Nanobody variants against a bacterial BolA family transcriptional regulator

The starting design is a 120-residue nanobody that sits on its target, a bacterial BolA family transcriptional regulator, with CDR3 along a strand and framework residues against the neighbouring helical surface. All structures and effects on binding described here are computed, not measured. Residues are numbered sequentially along each chain, not by an antibody scheme.

Target: MKIEEMKQRLIQAYPDADANTEIEVIDLTGTADHWEVSVKSSAFQGLTRIEQHQHVMKAFAAELKTGEVHALSIRTAIKQ

Starting design: QLQLVESGGGLVQPGGSLRLSCEASGFTFSSYDMGWYRQAPGKQRELVAYILSSGSTQYADSVKGRFTISRDNAKNTVYLQMNSLRPEDTAIYYCAKLSVSHLTIQFLYWGKGTPVTVSS

Co-folded model of the target and the binder:
Amino acid sequence: MKIEEMKQRLIQAYPDADANTEIEVIDLTGTADHWEVSVKSSAFQGLTRIEQHQHVMKAFAAELKTGEVHALSIRTAIKQ
Amino acid sequence: QLQLVESGGGLVQPGGSLRLSCEASGFTFSSYDMGWYRQAPGKQRELVAYILSSGSTQYADSVKGRFTISRDNAKNTVYLQMNSLRPEDTAIYYCAKLSVSHLTIQFLYWGKGTPVTVSS
């Protein structure tokens, strides 16, 4: 995947998050398969850390299954 | 070469128990957090439990009180004790290497999985 494709999926999944300040995507190794994503969203209200993790994993489920996304670091924050 | 090898899956009746094991190699096991994901037919893989290198644990609500994750650093092994099993626990169970920090859960690797079927 490309960094733009990663970000567009998060923008679509989290319409309440500001794309410039509340969604961040980092290619950790420059190889487009080790990613860090950071999302601040109201969708996380009432969710445990495991549920927040799984909510973000869902946006990349196909690529995680095939290994196109090989490693994924997920940072979440609750937007009040 | 990093390897996670799951075992202990099988067929069990509702209300039964299974203990899954995952033997790790190719990394410093005691330095990493570990977890279990599962994938039911037609569903996405979901994280069901994790255990920190410190021994602290967390569980998905769907398994709290029924599943217990543990680790034995001397054997490079993580376990999942599954009690009071239900048909909805039917899935392939994947052992995973994680790194968990204050704000971040990092998925690093999962094994090939061990199948669990809960059926009468």

In CDR3, the backbones of Ile105 and Phe107 hydrogen-bond to those of target Ile74 and Leu72, while binder Ser101, His102 and Thr104 make backbone hydrogen bonds to target Arg49. On the helical side, binder Leu47 and Tyr50 lie against target Ile50, and binder Tyr37 and Trp110 cover target Met57. Each round alters the baseline, the best design so far.

Round 1 changes Ile105 to Gln and Phe107 to Tyr, and predicted affinity is far lower. In the baseline, the isoleucine rests on target Arg49 and His53, and the phenylalanine on target Leu64. Both substitutions add polar groups where nonpolar packing may be needed, but the variant cannot be placed reliably on the target, and their effects cannot be separated.

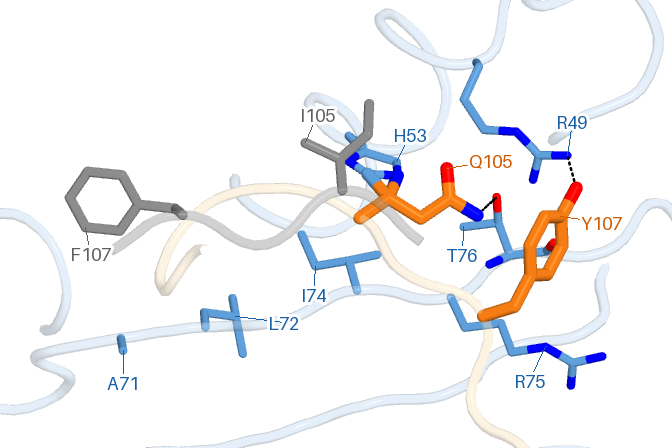
Ile105 to Gln and Phe107 to Tyr, with old side chains gray, new ones orange and target residues, including Arg49, His53 and Leu72, blue. The close-ups each come from a single predicted structure, whose polar contacts are dashed; some don't hold up in repeat predictions, and the text doesn't count them.

Round 2, Tyr50 to Trp with Phe107 to Ile, is predicted to impair binding. A larger ring replaces the one against target Ile50, and a branched chain replaces the one against target Leu64. Either could spoil the fit, though there is no dependable model of the new contacts.

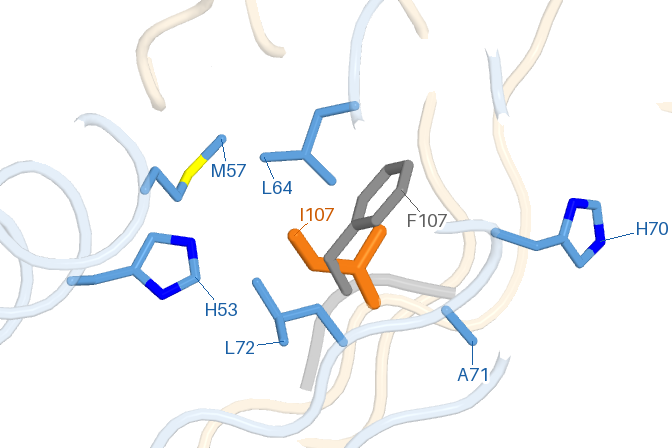
Phe107 to Ile, with target Met57, Leu64 and Leu72.

Round 3 combines Tyr50 to Val with Thr104 to Asp and comes out far behind in the prediction. The binding arrangement is uncertain. Valine may be too short to reach target Ile50, while aspartate puts a charge where threonine lies against target Ser73 and Ile74.

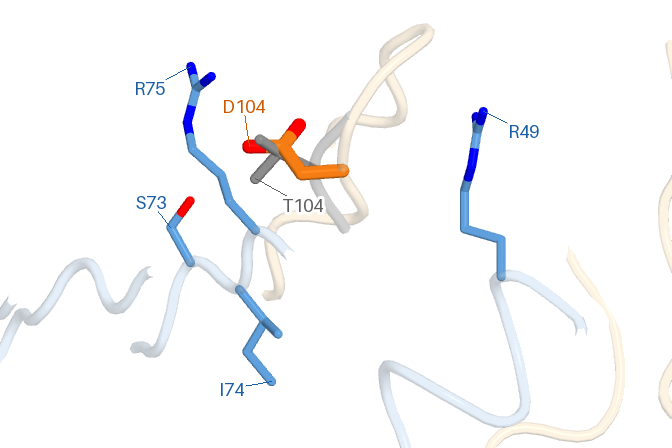
Thr104 to Asp beside target Arg49, Ser73 and Ile74.

In round 4, His102 to Tyr and Ile105 to Val are expected to hurt greatly. His102 meets target Arg49 through its backbone, which tyrosine could also do, so shortening the side chain against target Arg49 and His53 is a plausible cause. With two substitutions and no trustworthy complex, that remains a guess.

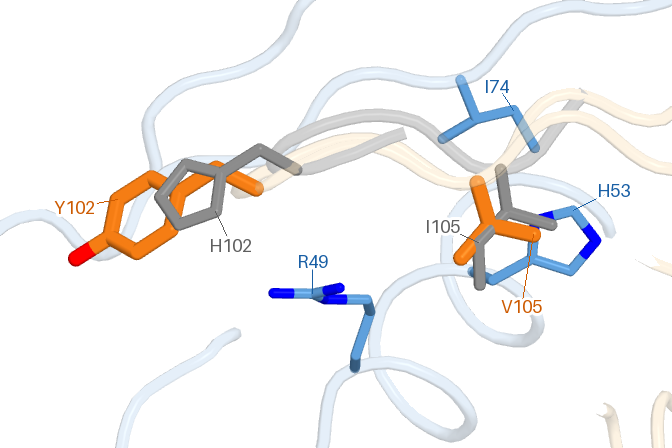
His102 to Tyr and Ile105 to Val near target Arg49, His53 and Ile74.

Round 5 takes Gln58 to Leu and Ile105 to Asp, a pair predicted to be severely damaging. Gln58 only grazes target Ile50, whereas Ile105 is central to the strand pairing. Burying a carboxylate there would probably be costly, although the variant's own contacts are unresolved.

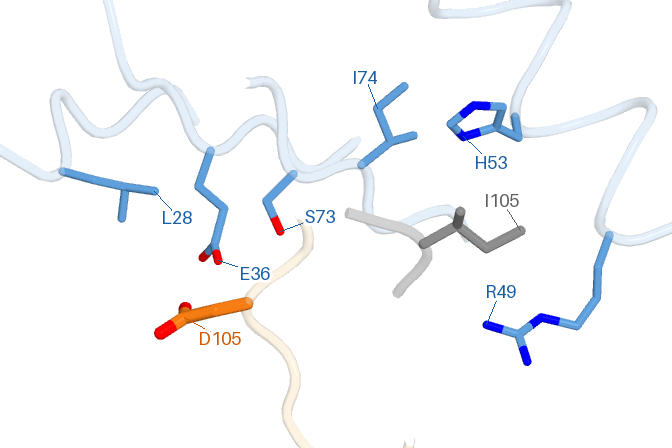
Ile105 to Asp, overlaid on the baseline's pose, with target Arg49, His53 and Ile74.

With Tyr50 to Ile and Tyr59 to Ile in round 6, predicted affinity is lower. Binder Tyr50 leans on target Ile50, which binder Tyr59 scarcely reaches. Losing the closer ring may matter more, but the prediction settles on no clear placement.

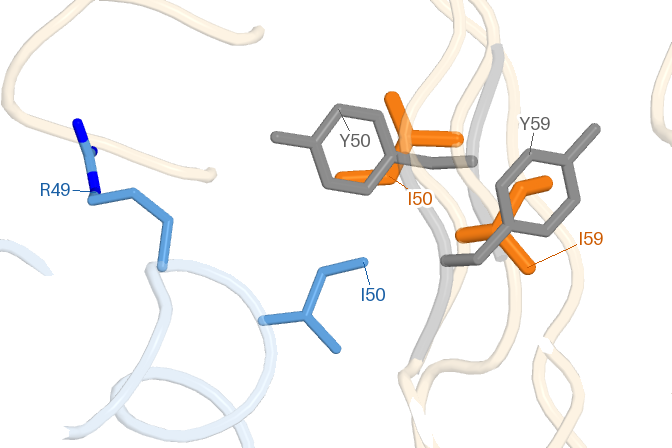
Tyr50 to Ile and Tyr59 to Ile beside target Arg49 and Ile50.

Round 7 changes Gln58 to Asp and Gln106 to Ala and is predicted to improve binding. Asp58 sits against target Ile50, which glutamine only brushed, and Ala106 keeps the contact with target Ser73. Binder Phe107 gains contact with target Ala71, while binder Thr104 and Trp110 lose theirs with target Ser73 and Met57, respectively. Smaller side chains may let the surfaces settle together, but neither can be credited alone. Both enter the baseline.

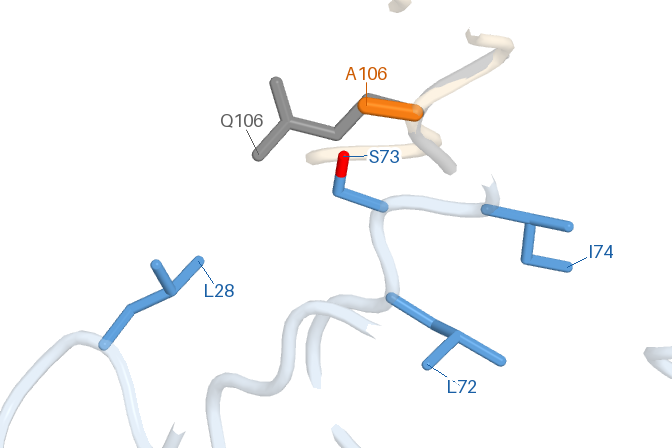
Gln106 to Ala, with target Leu72, Ser73 and Ile74.

Round 8, Phe107 to Asp, is expected to hurt badly. The baseline's ring nestles among target Leu64, Ala71 and Leu72. No reliable complex emerges with aspartate, whose short, charged side chain seems ill suited to that hydrophobic patch.

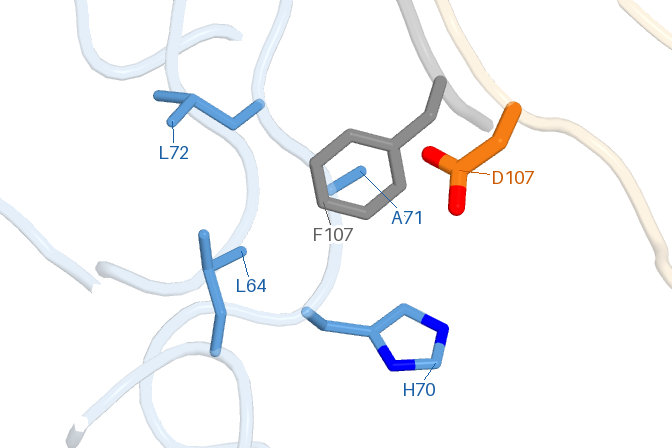
Phe107 to Asp among target Leu64, Ala71 and Leu72.

In round 9, Ile105 to Thr leaves predicted affinity much lower. Threonine keeps isoleucine's branching but is smaller and polar. The variant's placement is unclear, yet the result suggests that nonpolar bulk against target Arg49 and His53 supports the backbone pairing with target Ile74.

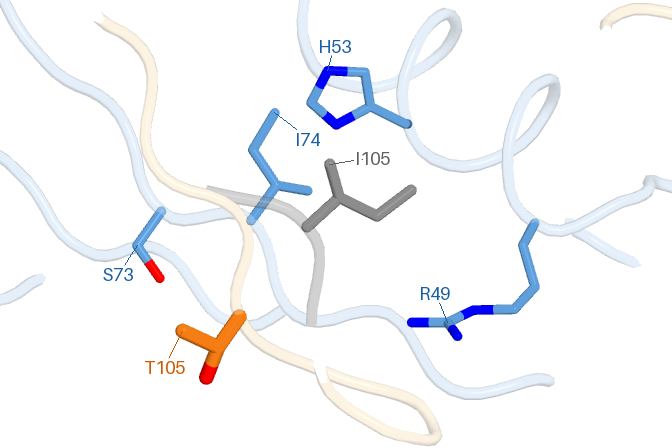
Ile105 to Thr, superimposed on the baseline's pose, near target Arg49, His53 and Ile74.

Round 10 changes Leu103 to Asp, which is predicted to be advantageous. Leucine lies along target Arg75 and shares a backbone hydrogen bond with target Thr76. Aspartate keeps both contacts and adds a salt bridge to that arginine, the likely source of the gain. Asp103 is carried forward.

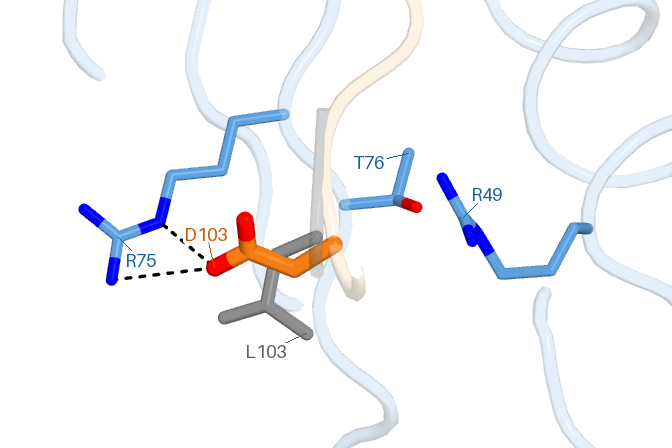
Leu103 to Asp beside target Arg75 and Thr76.

Round 11 pairs Ile105 to Tyr with Leu108 to Val and falls far behind in the prediction. Leu108 only skims target His70 and Ala71. The likelier trouble is a bulky ring crowding target Arg49 and His53, though no firm model confirms it.

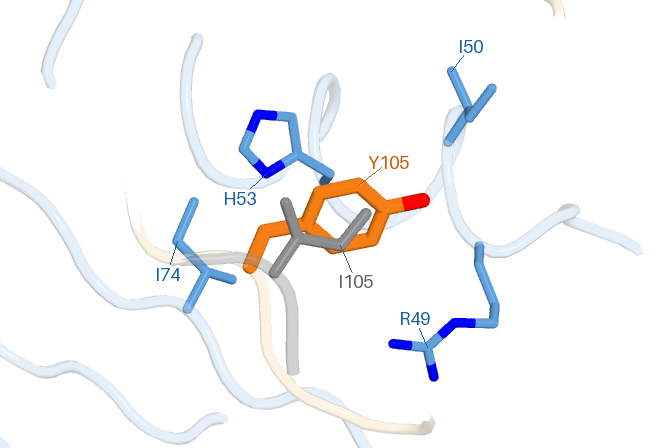
Ile105 to Tyr, with target Arg49, Ile50 and His53.

Round 12, Phe107 to Arg, is predicted to impair binding sharply. Arginine preserves the backbone pairing with target Leu72 and adds a hydrogen bond to the backbone of target His70, but loses the packing against target Ala71. The new bond apparently cannot pay for a charge in hydrophobic surroundings.

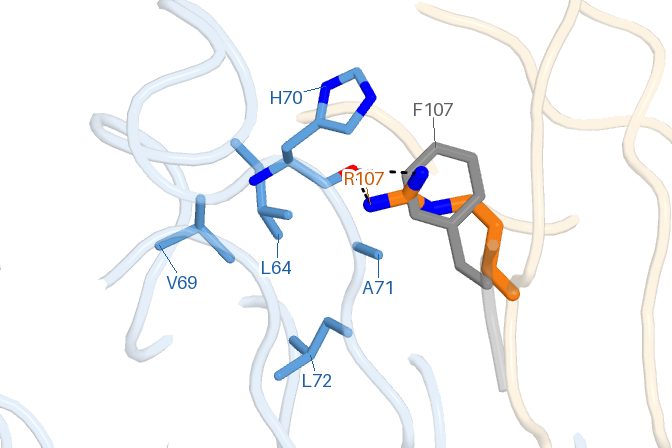
Phe107 to Arg near target His70, Ala71 and Leu72.

In round 13, Tyr50 to Glu and Thr104 to Asp are predicted to be very damaging. Charges replace a ring against target Ile50 and a threonine now against target Ile74 and Arg75. Either exchange could cost packing, but the new interface is too uncertain to read.

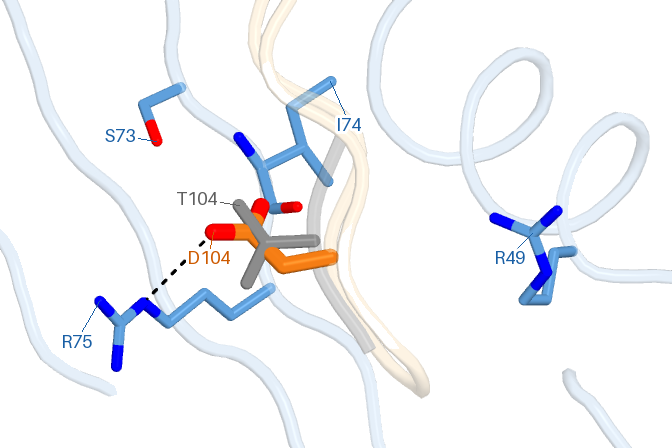
Thr104 to Asp, with target Arg49, Ile74 and Arg75.

Round 14 takes Tyr59 to Val and Ala106 to Asn, and predicted affinity is far lower. Binder position 59 still hardly meets target Ile50. Asn106 keeps alanine's contact with target Ser73 and adds a hydrogen bond to it, while binder Arg45 loses a backbone hydrogen bond to target Gln54. These modest shifts do not explain so large a drop.

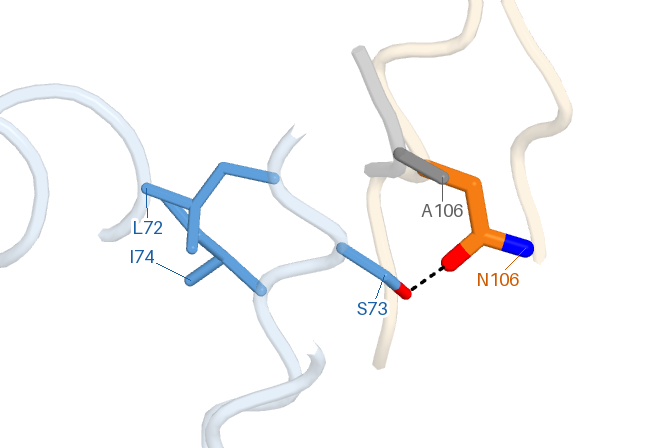
Ala106 to Asn beside target Leu72, Ser73 and Ile74.

Round 15, Ile105 to Asn with Phe107 to Leu, is expected to hurt severely. Asparagine brings a polar amide to the site on target Arg49 and His53, and leucine removes the ring beside target Ala71. Both may loosen the strand pairing, although no convincing arrangement is found.

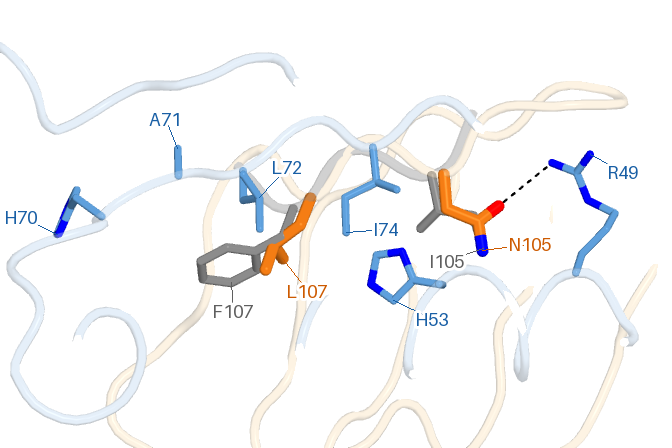
Ile105 to Asn and Phe107 to Leu near target Arg49, His53 and Ala71.

Round 16 changes Ile105 to His and Phe107 to Ile, and the prediction puts it far behind. These are again the residues paired with target Ile74 and Leu72. Their new shapes may fit the adjoining surface poorly, but where this variant sits is undetermined.

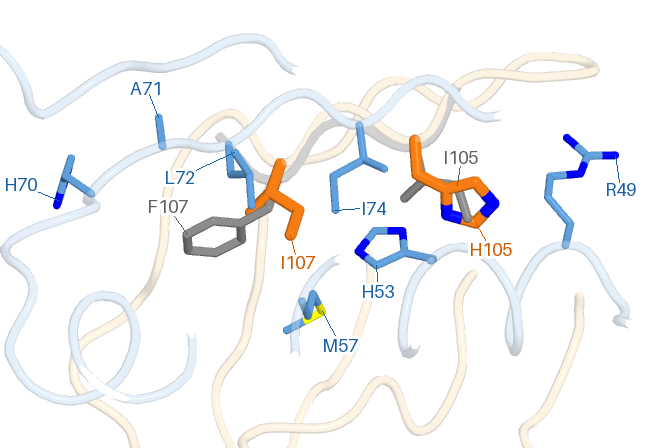
Ile105 to His and Phe107 to Ile, with target His53, Leu72 and Ile74.

In round 17, Thr104 to Trp is predicted to impair binding greatly. Tryptophan retains the backbone hydrogen bond to target Arg49 and the contact with target Arg75, but no longer meets target Ile74. Further off, binder Gln44 gains contact with target Ala61 and binder Arg45 loses its bond to target Gln54, suggesting that the large ring shifts the nanobody.

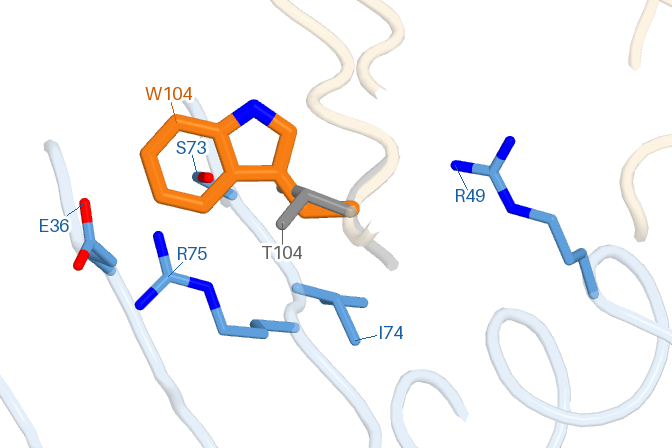
Thr104 to Trp among target Arg49, Ile74 and Arg75.

Round 18 combines Tyr59 to Ile with His102 to Glu and comes out ahead in the prediction. Ile59 remains at the fringe of target Ile50, and Glu102 keeps the backbone hydrogen bond to target Arg49. Binder Ala60 now rests on target Ile50. That contact, or glutamate's charge near the arginine, could account for the gain. Both substitutions are kept.

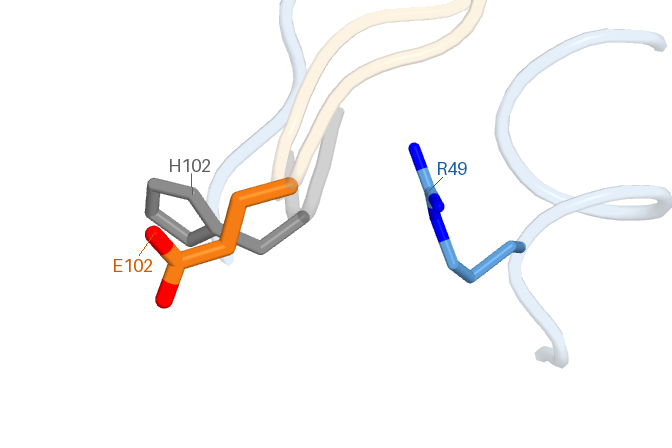
His102 to Glu beside target Arg49.

The round 18 design is the best overall, carrying Gln58 to Asp, Tyr59 to Ile, His102 to Glu, Leu103 to Asp and Gln106 to Ala. Its interface is modelled with confidence, and its predicted affinity is far higher than the starting design's.

Final design: QLQLVESGGGLVQPGGSLRLSCEASGFTFSSYDMGWYRQAPGKQRELVAYILSSGSTDIADSVKGRFTISRDNAKNTVYLQMNSLRPEDTAIYYCAKLSVSEDTIAFLYWGKGTPVTVSS

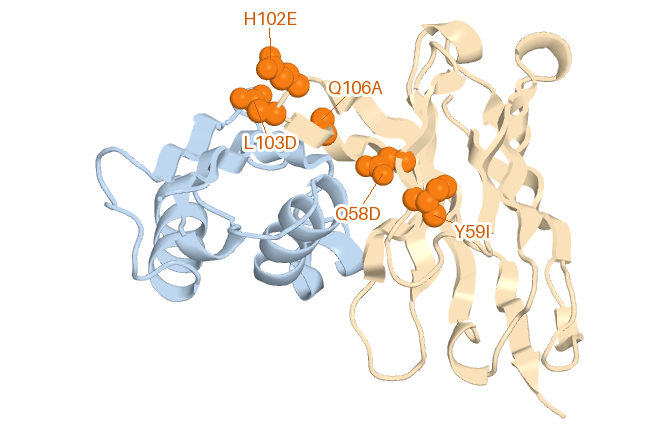
The final complex, with the target pale blue, the binder pale orange and side chains that differ from the start as orange spheres.

Against this target, the predictions favor a CDR3 that pairs with the strand from target Leu72 to Thr76 and carries two hydrophobic anchors: Ile105 against target Arg49 and His53, and Phe107 against target Met57 and Leu64. Every variant that alters either falls behind, though only polar or charged replacements are tested alone. An acidic residue is favored at binder position 103, facing target Arg75, as is the compact threonine at 104. Binder Asp58, Ile59, Glu102 and Ala106 have support only from paired substitutions.

On the helical side, the favored design keeps binder Tyr37, Leu47, Tyr50 and Trp110 over target Ile50, His53, Met57 and Leu64. Of these binder residues only Tyr50 is varied, always alongside another change and always with lower predicted affinity. The predictions argue against polarity at binder position 105, charge at 107 and a large ring at 104, and against trading hydrophobic packing for an extra hydrogen bond.